Q: The target is a Wzt C-terminal domain-containing protein from Verrucomicrobiota.

Target sequence: MQPNRILPDLQSSLVCQDVRQEANGNLILIGIMQFIPVPETPVTAAQLLVFNRWCAGVGQFTDTVRIVAPDSSTVVAKSDLKFVLQHPHSCATNVNVIRNLEFKVPGVYFVEVLVDDVLKLRYPLPVAIPQKQAPPGAQPPAAGTPPGQ

Starting minibinder: SLEKILRGEPIQSKEEAEKVVRYKTNFDIDFIELLAQFKKPNGKVLAVDIYFKDGSEPELYFIRVTKEELRKILG

The two are predicted to dock like this:
Amino acid sequence: MQPNRILPDLQSSLVCQDVRQEANGNLILIGIMQFIPVPETPVTAAQLLVFNRWCAGVGQFTDTVRIVAPDSSTVVAKSDLKFVLQHPHSCATNVNVIRNLEFKVPGVYFVEVLVDDVLKLRYPLPVAIPQKQAPPGAQPPAAGTPPGQ
Amino acid sequence: SLEKILRGEPIQSKEEAEKVVRYKTNFDIDFIELLAQFKKPNGKVLAVDIYFKDGSEPELYFIRVTKEELRKILG
């Protein structure tokens, strides 16, 4: 039994469109999001990634991401990842994948990051319908011409 | 094609890109990048960034894909 468990600190948490790994093992964070543009609500996002970097801990832990609705209480999605920190100077990098995330309304959602059920960070994730949804620089269609032809 | 967009492959011909966005445009499109997919009961909506050859800021666009179009891609 390993009695010396030290709860880690959260170094960073970022909502991303994608995370890719280079051949040398380094990560590329793609599309670090300040808000989620949606075409309408309700709508279900196929996938959302939350990158979490943990440090300054020793032991085995569960990284939990919760997506909370604008009412500040309803949990609309949850992801758990187990990870290990063997040394106090080690860091762990976790990519939480949340699939089939339904946004019932526009508004300010929240990302909550927990380790072993201890809340470490809560930050806003605005979900908005953009005002402009027409193709950029689109020519006005001729009368009766459907869009996308 | 929509298949390329769904696989994350670039579309680098203006004619192909106009078919994907379903509009004629005055600007030369460099490539289109898929950002997100939204599930709907009768299809999907794709959020994309459209990049232009003149280096201007990319623009967000939503592409509506029907169940019939998805079946053609999968079949």
């Amino acid at each position: 039994m390993q009695p010396n468990r030290i709860l880690p600190d959260l170094q960073s948490s970022l909502v991303c469109q994608d995370v890719r790994q280079e051949a040398n093992g380094n990560l590329i964070l793609i599309g670090i999001m300040q808000f989620i543009p949606v075409p309408e609500t309700p709508v279900t996002a196929a996938q959302l990634l939350v990158f979490n970097r943990w440090c300054a801990g020793v032991g085995q832990f569960t990284d939990t991401v919760r997506i909370v609705a604008p009412d500040s209480s309803t949990v609309v999605a949850k992801s758990d990842l187990k990870f290990v920190l063997q040394h106090p100077h080690s860091c762990a990098t976790n990519v939480n994948v949340i699939r089939n995330l339904e946004f019932k309304v526009p508004g300010v959602y929240f990302v909550e990051v927990l380790v072993d059920d201890v809340l470490k960070l809560r930050y806003p994730l605005p979900v908005a319908i953009p005002q402009k949804q027409a193709p950029p620089g689109a020519q006005p269609p001729a009368a009766g011409t459907p869009p996308g032809q | 094609s929509l298949e390329k967009i769904l696989r994350g492959e670039p579309i680098q011909s203006k004619e192909e890109a106009e078919k994907v966005v379903r509009y004629k445009t005055n600007f030369d499109i460099d490539f289109i990048e898929l950002l997100a997919q939204f599930k709907k009961p009768n299809g999907k909506v794709l959020a994309v960034d459209i990049y232009f050859k003149d280096g201007s800021e990319p623009e967000l666009y939503f592409i509506r894909v029907t169940k019939e179009e998805l079946r053609k891609i999968l079949g």

A: Every structure and every effect on binding here is a computed prediction, not a measurement.

Q: The first step is Phe62Trp. On the binder's third strand, Phe62 rests against target Pro37, Val38, Pro39, Pro130 and Gln133. What does a bigger ring do?

A: Predicted binding is weaker, so the starting design remains the running best. The variant has no reliable placement on the target, but tryptophan may be too bulky to fit among these prolines.

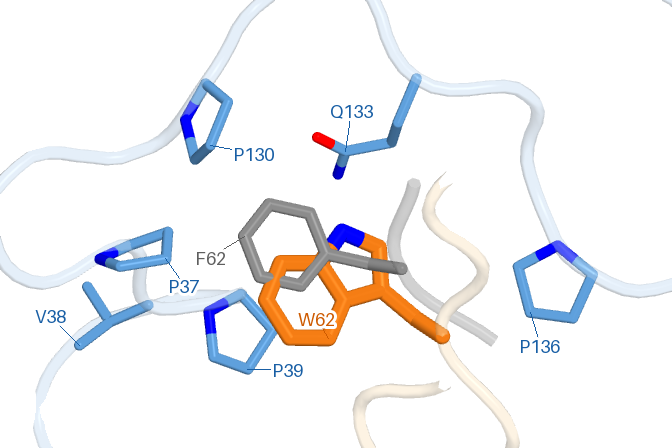
Phe62Trp, with the old side chain in gray, the new one in orange and target residues, including Pro37, Val38, Pro39 and Pro130, in blue. Only one of the repeated predictions is pictured each time, with dashes for its possible hydrogen bonds; only those that persist from model to model count as bonds in the text.

Q: Phe38, on the binder's first strand, contacts target Val38, Pro39, Val43, Thr44 and Ala45. How does Phe38Asp fare?

A: It is predicted to be deleterious and is dropped. The bound arrangement becomes uncertain, probably because a short, charged side chain is a poor cover for this largely nonpolar patch.

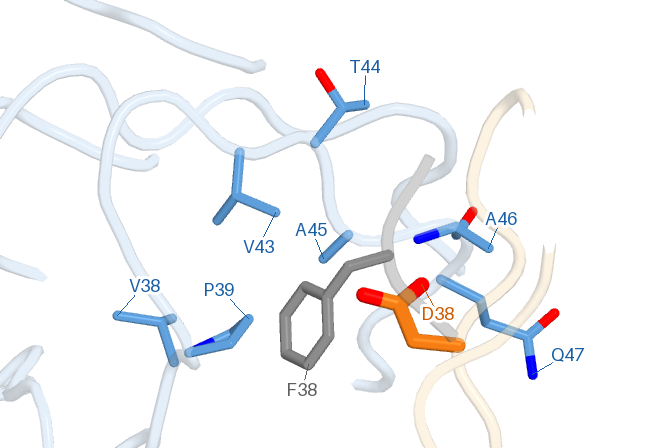
Phe38Asp, overlaid on the earlier design's pose, with target Val38, Pro39, Val43, Thr44 and Ala45.

Q: What about Arg64Tyr? This arginine, on the binder's third strand, has no consistent contact with the target.

A: It brings a large predicted gain and becomes the running best. Tyr64 finds no steady partner either, but the binder shifts. Its Pro10 now meets target Ala46 and Gln47, and its Gln12 backbone hydrogen-bonds to target Arg20. Meanwhile, binder Tyr23, Lys24 and Thr25 lose their respective interactions with target Ala138, Gln139 and Pro136. The repositioning may be responsible, since contacts at position 64 do not explain the gain.

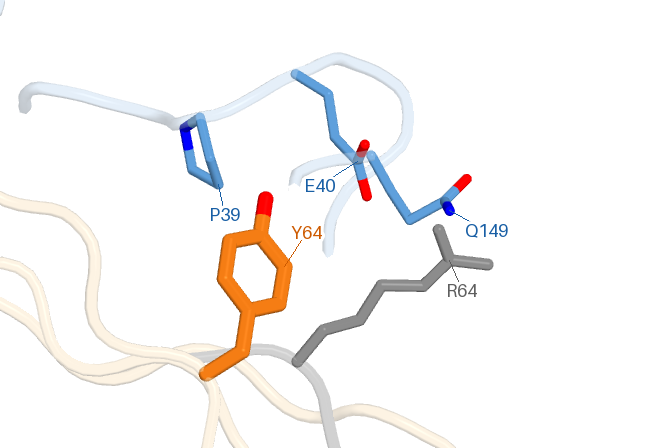
Arg64Tyr, shown with target Pro39, Glu40 and Gln149.

Q: With Tyr64 in place, the next step is Gln37Pro. The backbone of Gln37, in the binder's first strand, hydrogen-bonds to that of target Ala46. What happens?

A: Predicted affinity is far lower, and Gln37 stays. No dependable complex emerges. Proline has no amide hydrogen and restricts the backbone, so it likely disrupts the pairing between the chains.

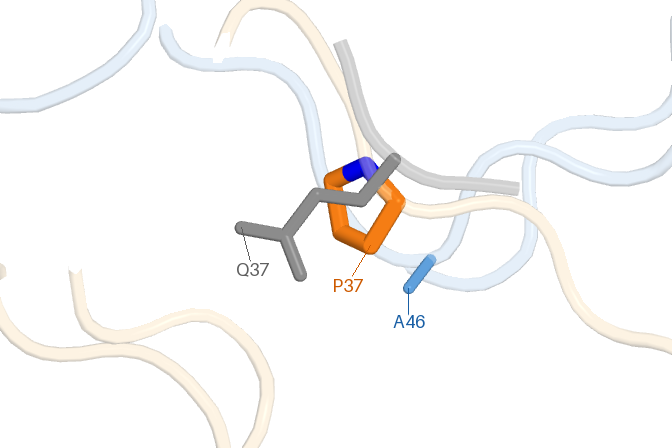
Gln37Pro beside target Ala46.

Q: In the running best, binder Phe62 lies against target Pro37, Val38, Pro39 and Pro130. What does Phe62Leu give?

A: A large predicted loss, so it is set aside. The binder's position is unresolved. Leucine is hydrophobic too, which suggests that this site needs the breadth or flatness of the phenyl ring.

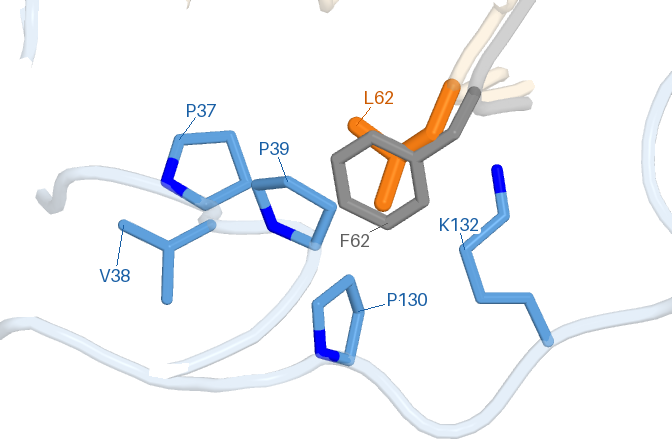
Phe62Leu among target Pro37, Val38, Pro39, Pro130 and Lys132.

Q: Thr25, in a binder loop, now only grazes target Gln139 and Pro140. How does Thr25Ile compare?

A: Predicted binding is much weaker, and threonine is retained. The variant cannot be placed with confidence, and such faint contacts do not account for that. Perhaps the threonine hydroxyl helps shape the binder's own loop.

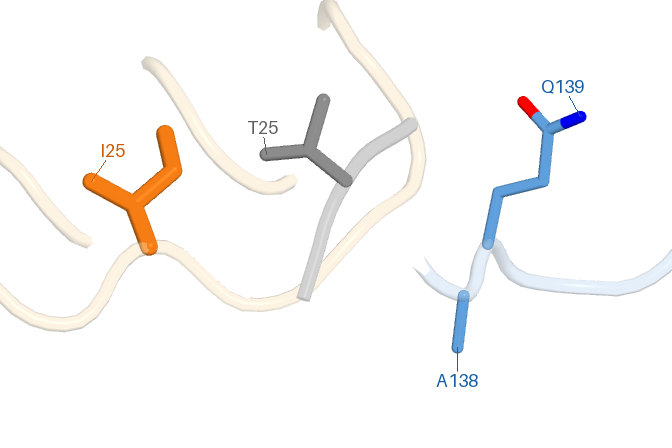
Thr25Ile, superimposed on the earlier design's pose, with target Ala138 and Gln139.

Q: Leu34, on the binder's first strand, hydrogen-bonds through its backbone to target Gln17. What follows from Leu34Lys?

A: The substitution is predicted to be strongly deleterious and is not kept. It yields no trustworthy binding mode. Lysine could make the same backbone bond, so the side chain is the likely cause, perhaps through lost nonpolar packing.

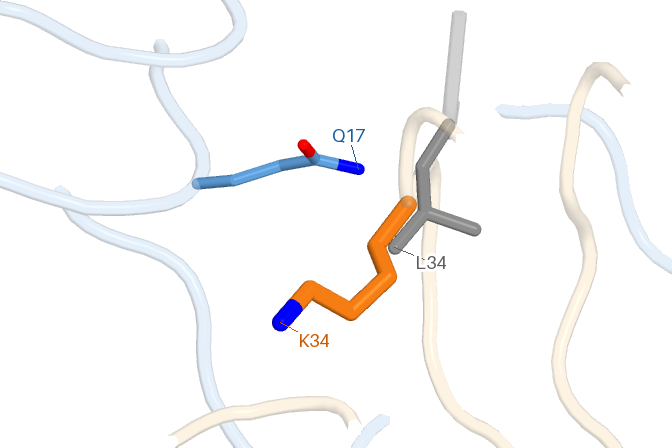
Leu34Lys next to target Gln17.

Q: Phe62Val replaces the binder ring that covers target Pro37, Val38, Pro39 and Pro130. What is the result?

A: Predicted affinity is much lower, so Phe62 remains. No clear docking arrangement appears. Valine is probably too short to span the patch, consistent with a site that suits phenylalanine's particular size and shape.

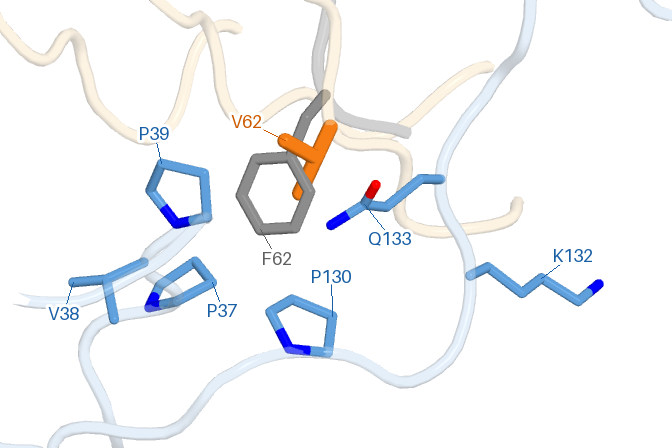
Phe62Val with target Pro37, Val38, Pro39, Pro130, Lys132 and Gln133.

Q: And Gln12Trp, at the binder loop residue whose backbone bonds to target Arg20?

A: Predicted affinity is lower, leaving the running best unchanged. Trp12 makes no lasting target contact, the binder moves, and its Pro10 comes away from target Ala46. The bulky ring may unsettle how this loop meets the target.

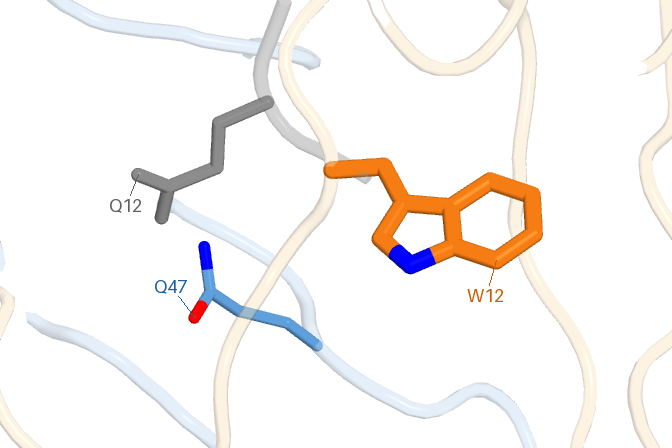
Gln12Trp, shown with target Gln47.

Q: Lys44, on the binder's second strand, has no regular partner on the target. What is the effect of Lys44Met?

A: It is predicted to be beneficial, and Met44 joins Tyr64 in the running best. The pose changes, yet methionine also lacks a steady target contact, so direct interactions offer no explanation. An effect within the binder is possible.

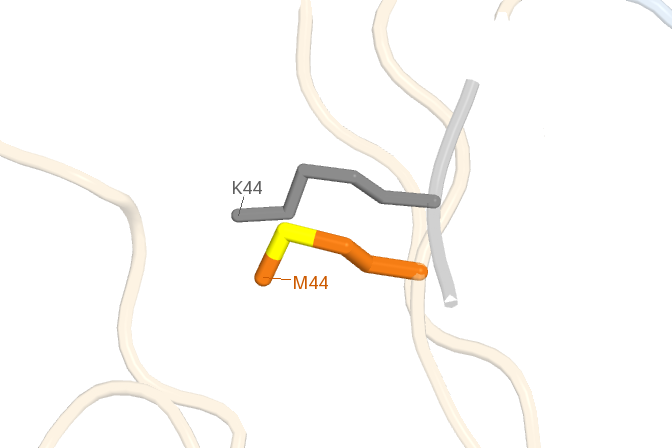
Lys44Met, with no target residue near enough to be drawn.

Q: Next is Pro10Asn, in the binder loop where proline sits against target Ala46 and Gln47. How does it turn out?

A: There is a large predicted loss, so Pro10 stays. The binder shifts, and Asn10 merely brushes target Ala46, Gln47 and Arg99. Proline probably supplies both a compact nonpolar surface and a stiffness that asparagine lacks.

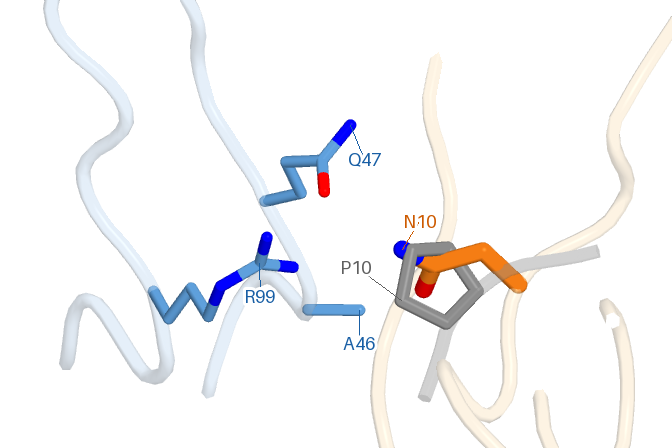
Pro10Asn with target Ala46, Gln47 and Arg99.

Q: Lys39, on the binder's first strand, pairs backbones with target Thr44, leans on Thr44 and Ala46, and hydrogen-bonds to Asn100. What does Lys39Tyr do?

A: It is predicted to be neutral and is not adopted. In a shifted pose, tyrosine keeps the backbone bond to target Thr44 and the packing against Ala46, but not the bond to Asn100. That bond may therefore be dispensable.

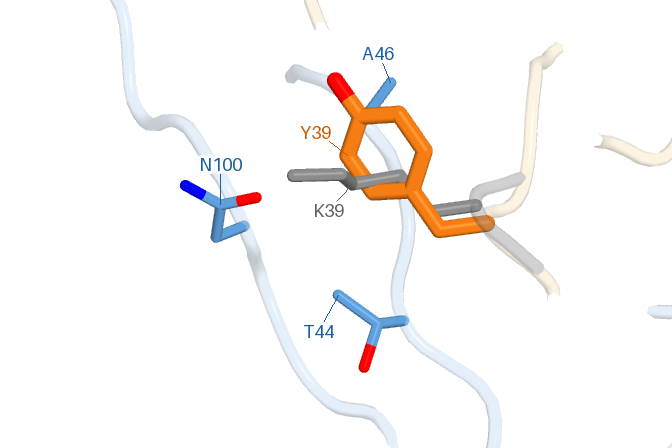
Lys39Tyr beside target Thr44, Ala46 and Asn100.

Q: Binder Leu34 now rests against target Gln17 as well as bonding to it through the backbone. How does Leu34Gln fare?

A: Predicted binding is far weaker, and leucine is kept. The complex is again poorly defined. Since uncharged glutamine fares as lysine does, the loss of a hydrophobic side chain is a likelier cause than charge.

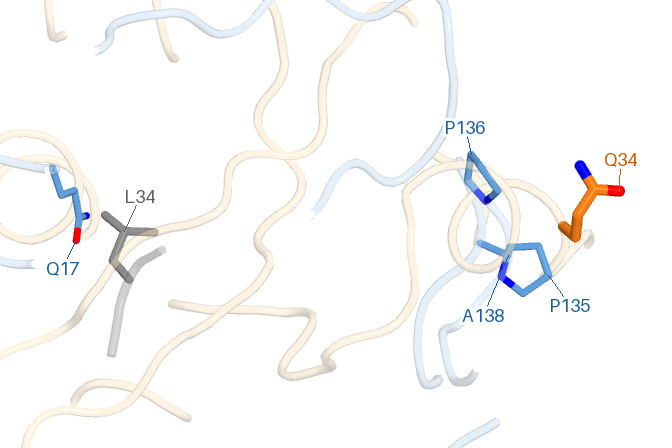
Leu34Gln, overlaid on the earlier design's pose, with target Gln17, Pro135, Pro136 and Ala138.

Q: Phe52, on the binder's second strand, touches target Pro136 in the starting design but has no consistent contact in the running best. What about Phe52Lys?

A: Predicted affinity is about the same, so Phe52 stays. Lysine does not engage the target steadily either, which suggests that this position now contributes little to the interface.

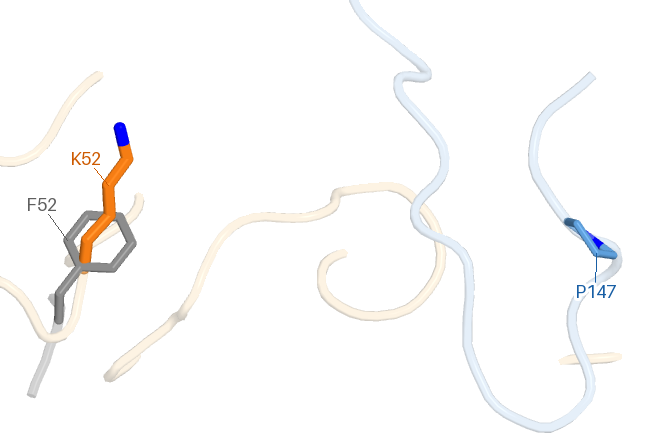
Phe52Lys, shown with target Pro147.

Q: What happens with Lys39Arg, at the binder lysine that contacts target Thr44, Ala46 and Asn100?

A: This step is predicted to be neutral, and the running best keeps lysine. Arginine preserves the backbone pairing with target Thr44, the contact with Ala46 and the hydrogen bond to Asn100, which it also packs against. With three side chains faring alike, the backbone probably matters most here.

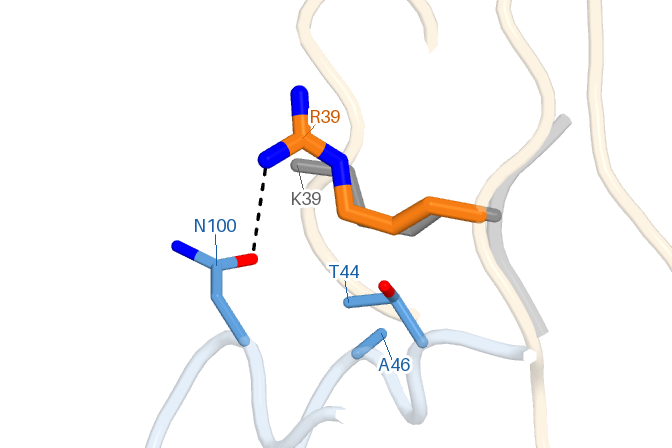
Lys39Arg with target Thr44, Ala46 and Asn100.

Q: Ala36, on the binder's first strand, makes no lasting contact with the target. What does Ala36Leu give?

A: A predicted gain, and Leu36 is carried forward. It reaches target Met33 and Ile36, the binder shifts, and its Tyr64 forms a hydrogen bond to target Glu40. The longer side chain likely covers nonpolar surface that alanine cannot reach, and the new bond may also help.

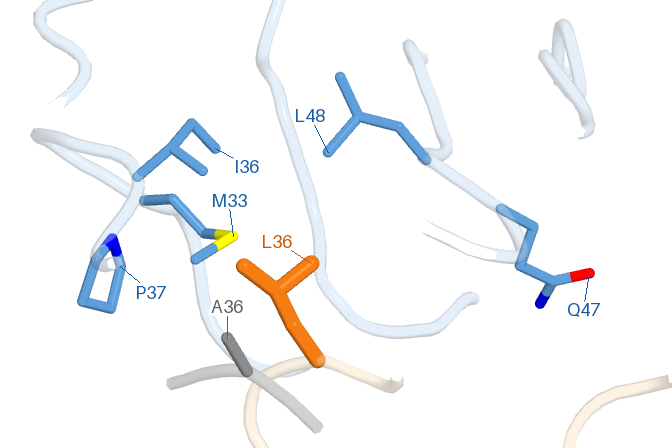
Ala36Leu among target Met33, Ile36, Pro37, Gln47 and Leu48.

Q: Which design is best overall?

A: The one carrying Ala36Leu + Lys44Met + Arg64Tyr. Its predicted binding is far stronger than the starting design's, and its interface is modelled with confidence.

Final minibinder: SLEKILRGEPIQSKEEAEKVVRYKTNFDIDFIELLLQFKKPNGMVLAVDIYFKDGSEPELYFIYVTKEELRKILG

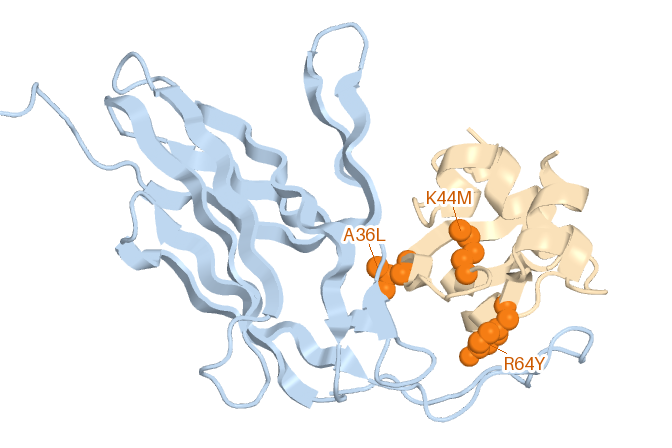
The whole final complex, with the target in pale blue, the binder in pale orange and the side chains that differ from the start as orange spheres.

Q: What does this target want from a binder?

A: The predictions favor a strand that pairs with the target's backbone, supported by closely fitted nonpolar side chains. Binder positions 37 and 39 bond to target Ala46 and Thr44, respectively. Proline is disfavored at 37, while 39 accepts lysine, arginine or tyrosine.

Binder Phe38 and Phe62 cover the patch around target Val38 and Pro39, and binder Leu36 extends the packing to target Met33 and Ile36. The predictions argue against aspartate at binder position 38, and against tryptophan, leucine or valine at 62. Target Glu40 makes a hydrogen bond with binder Tyr64 and a salt bridge with binder Lys40, though the salt bridge's contribution is untested.

Elsewhere on the binder, the predictions favor rigid Pro10 over asparagine, hydrophobic Leu34 over lysine or glutamine, and polar Gln12 and Thr25 over tryptophan and isoleucine, respectively. They also favor Met44, even though it has no steady contact with the target.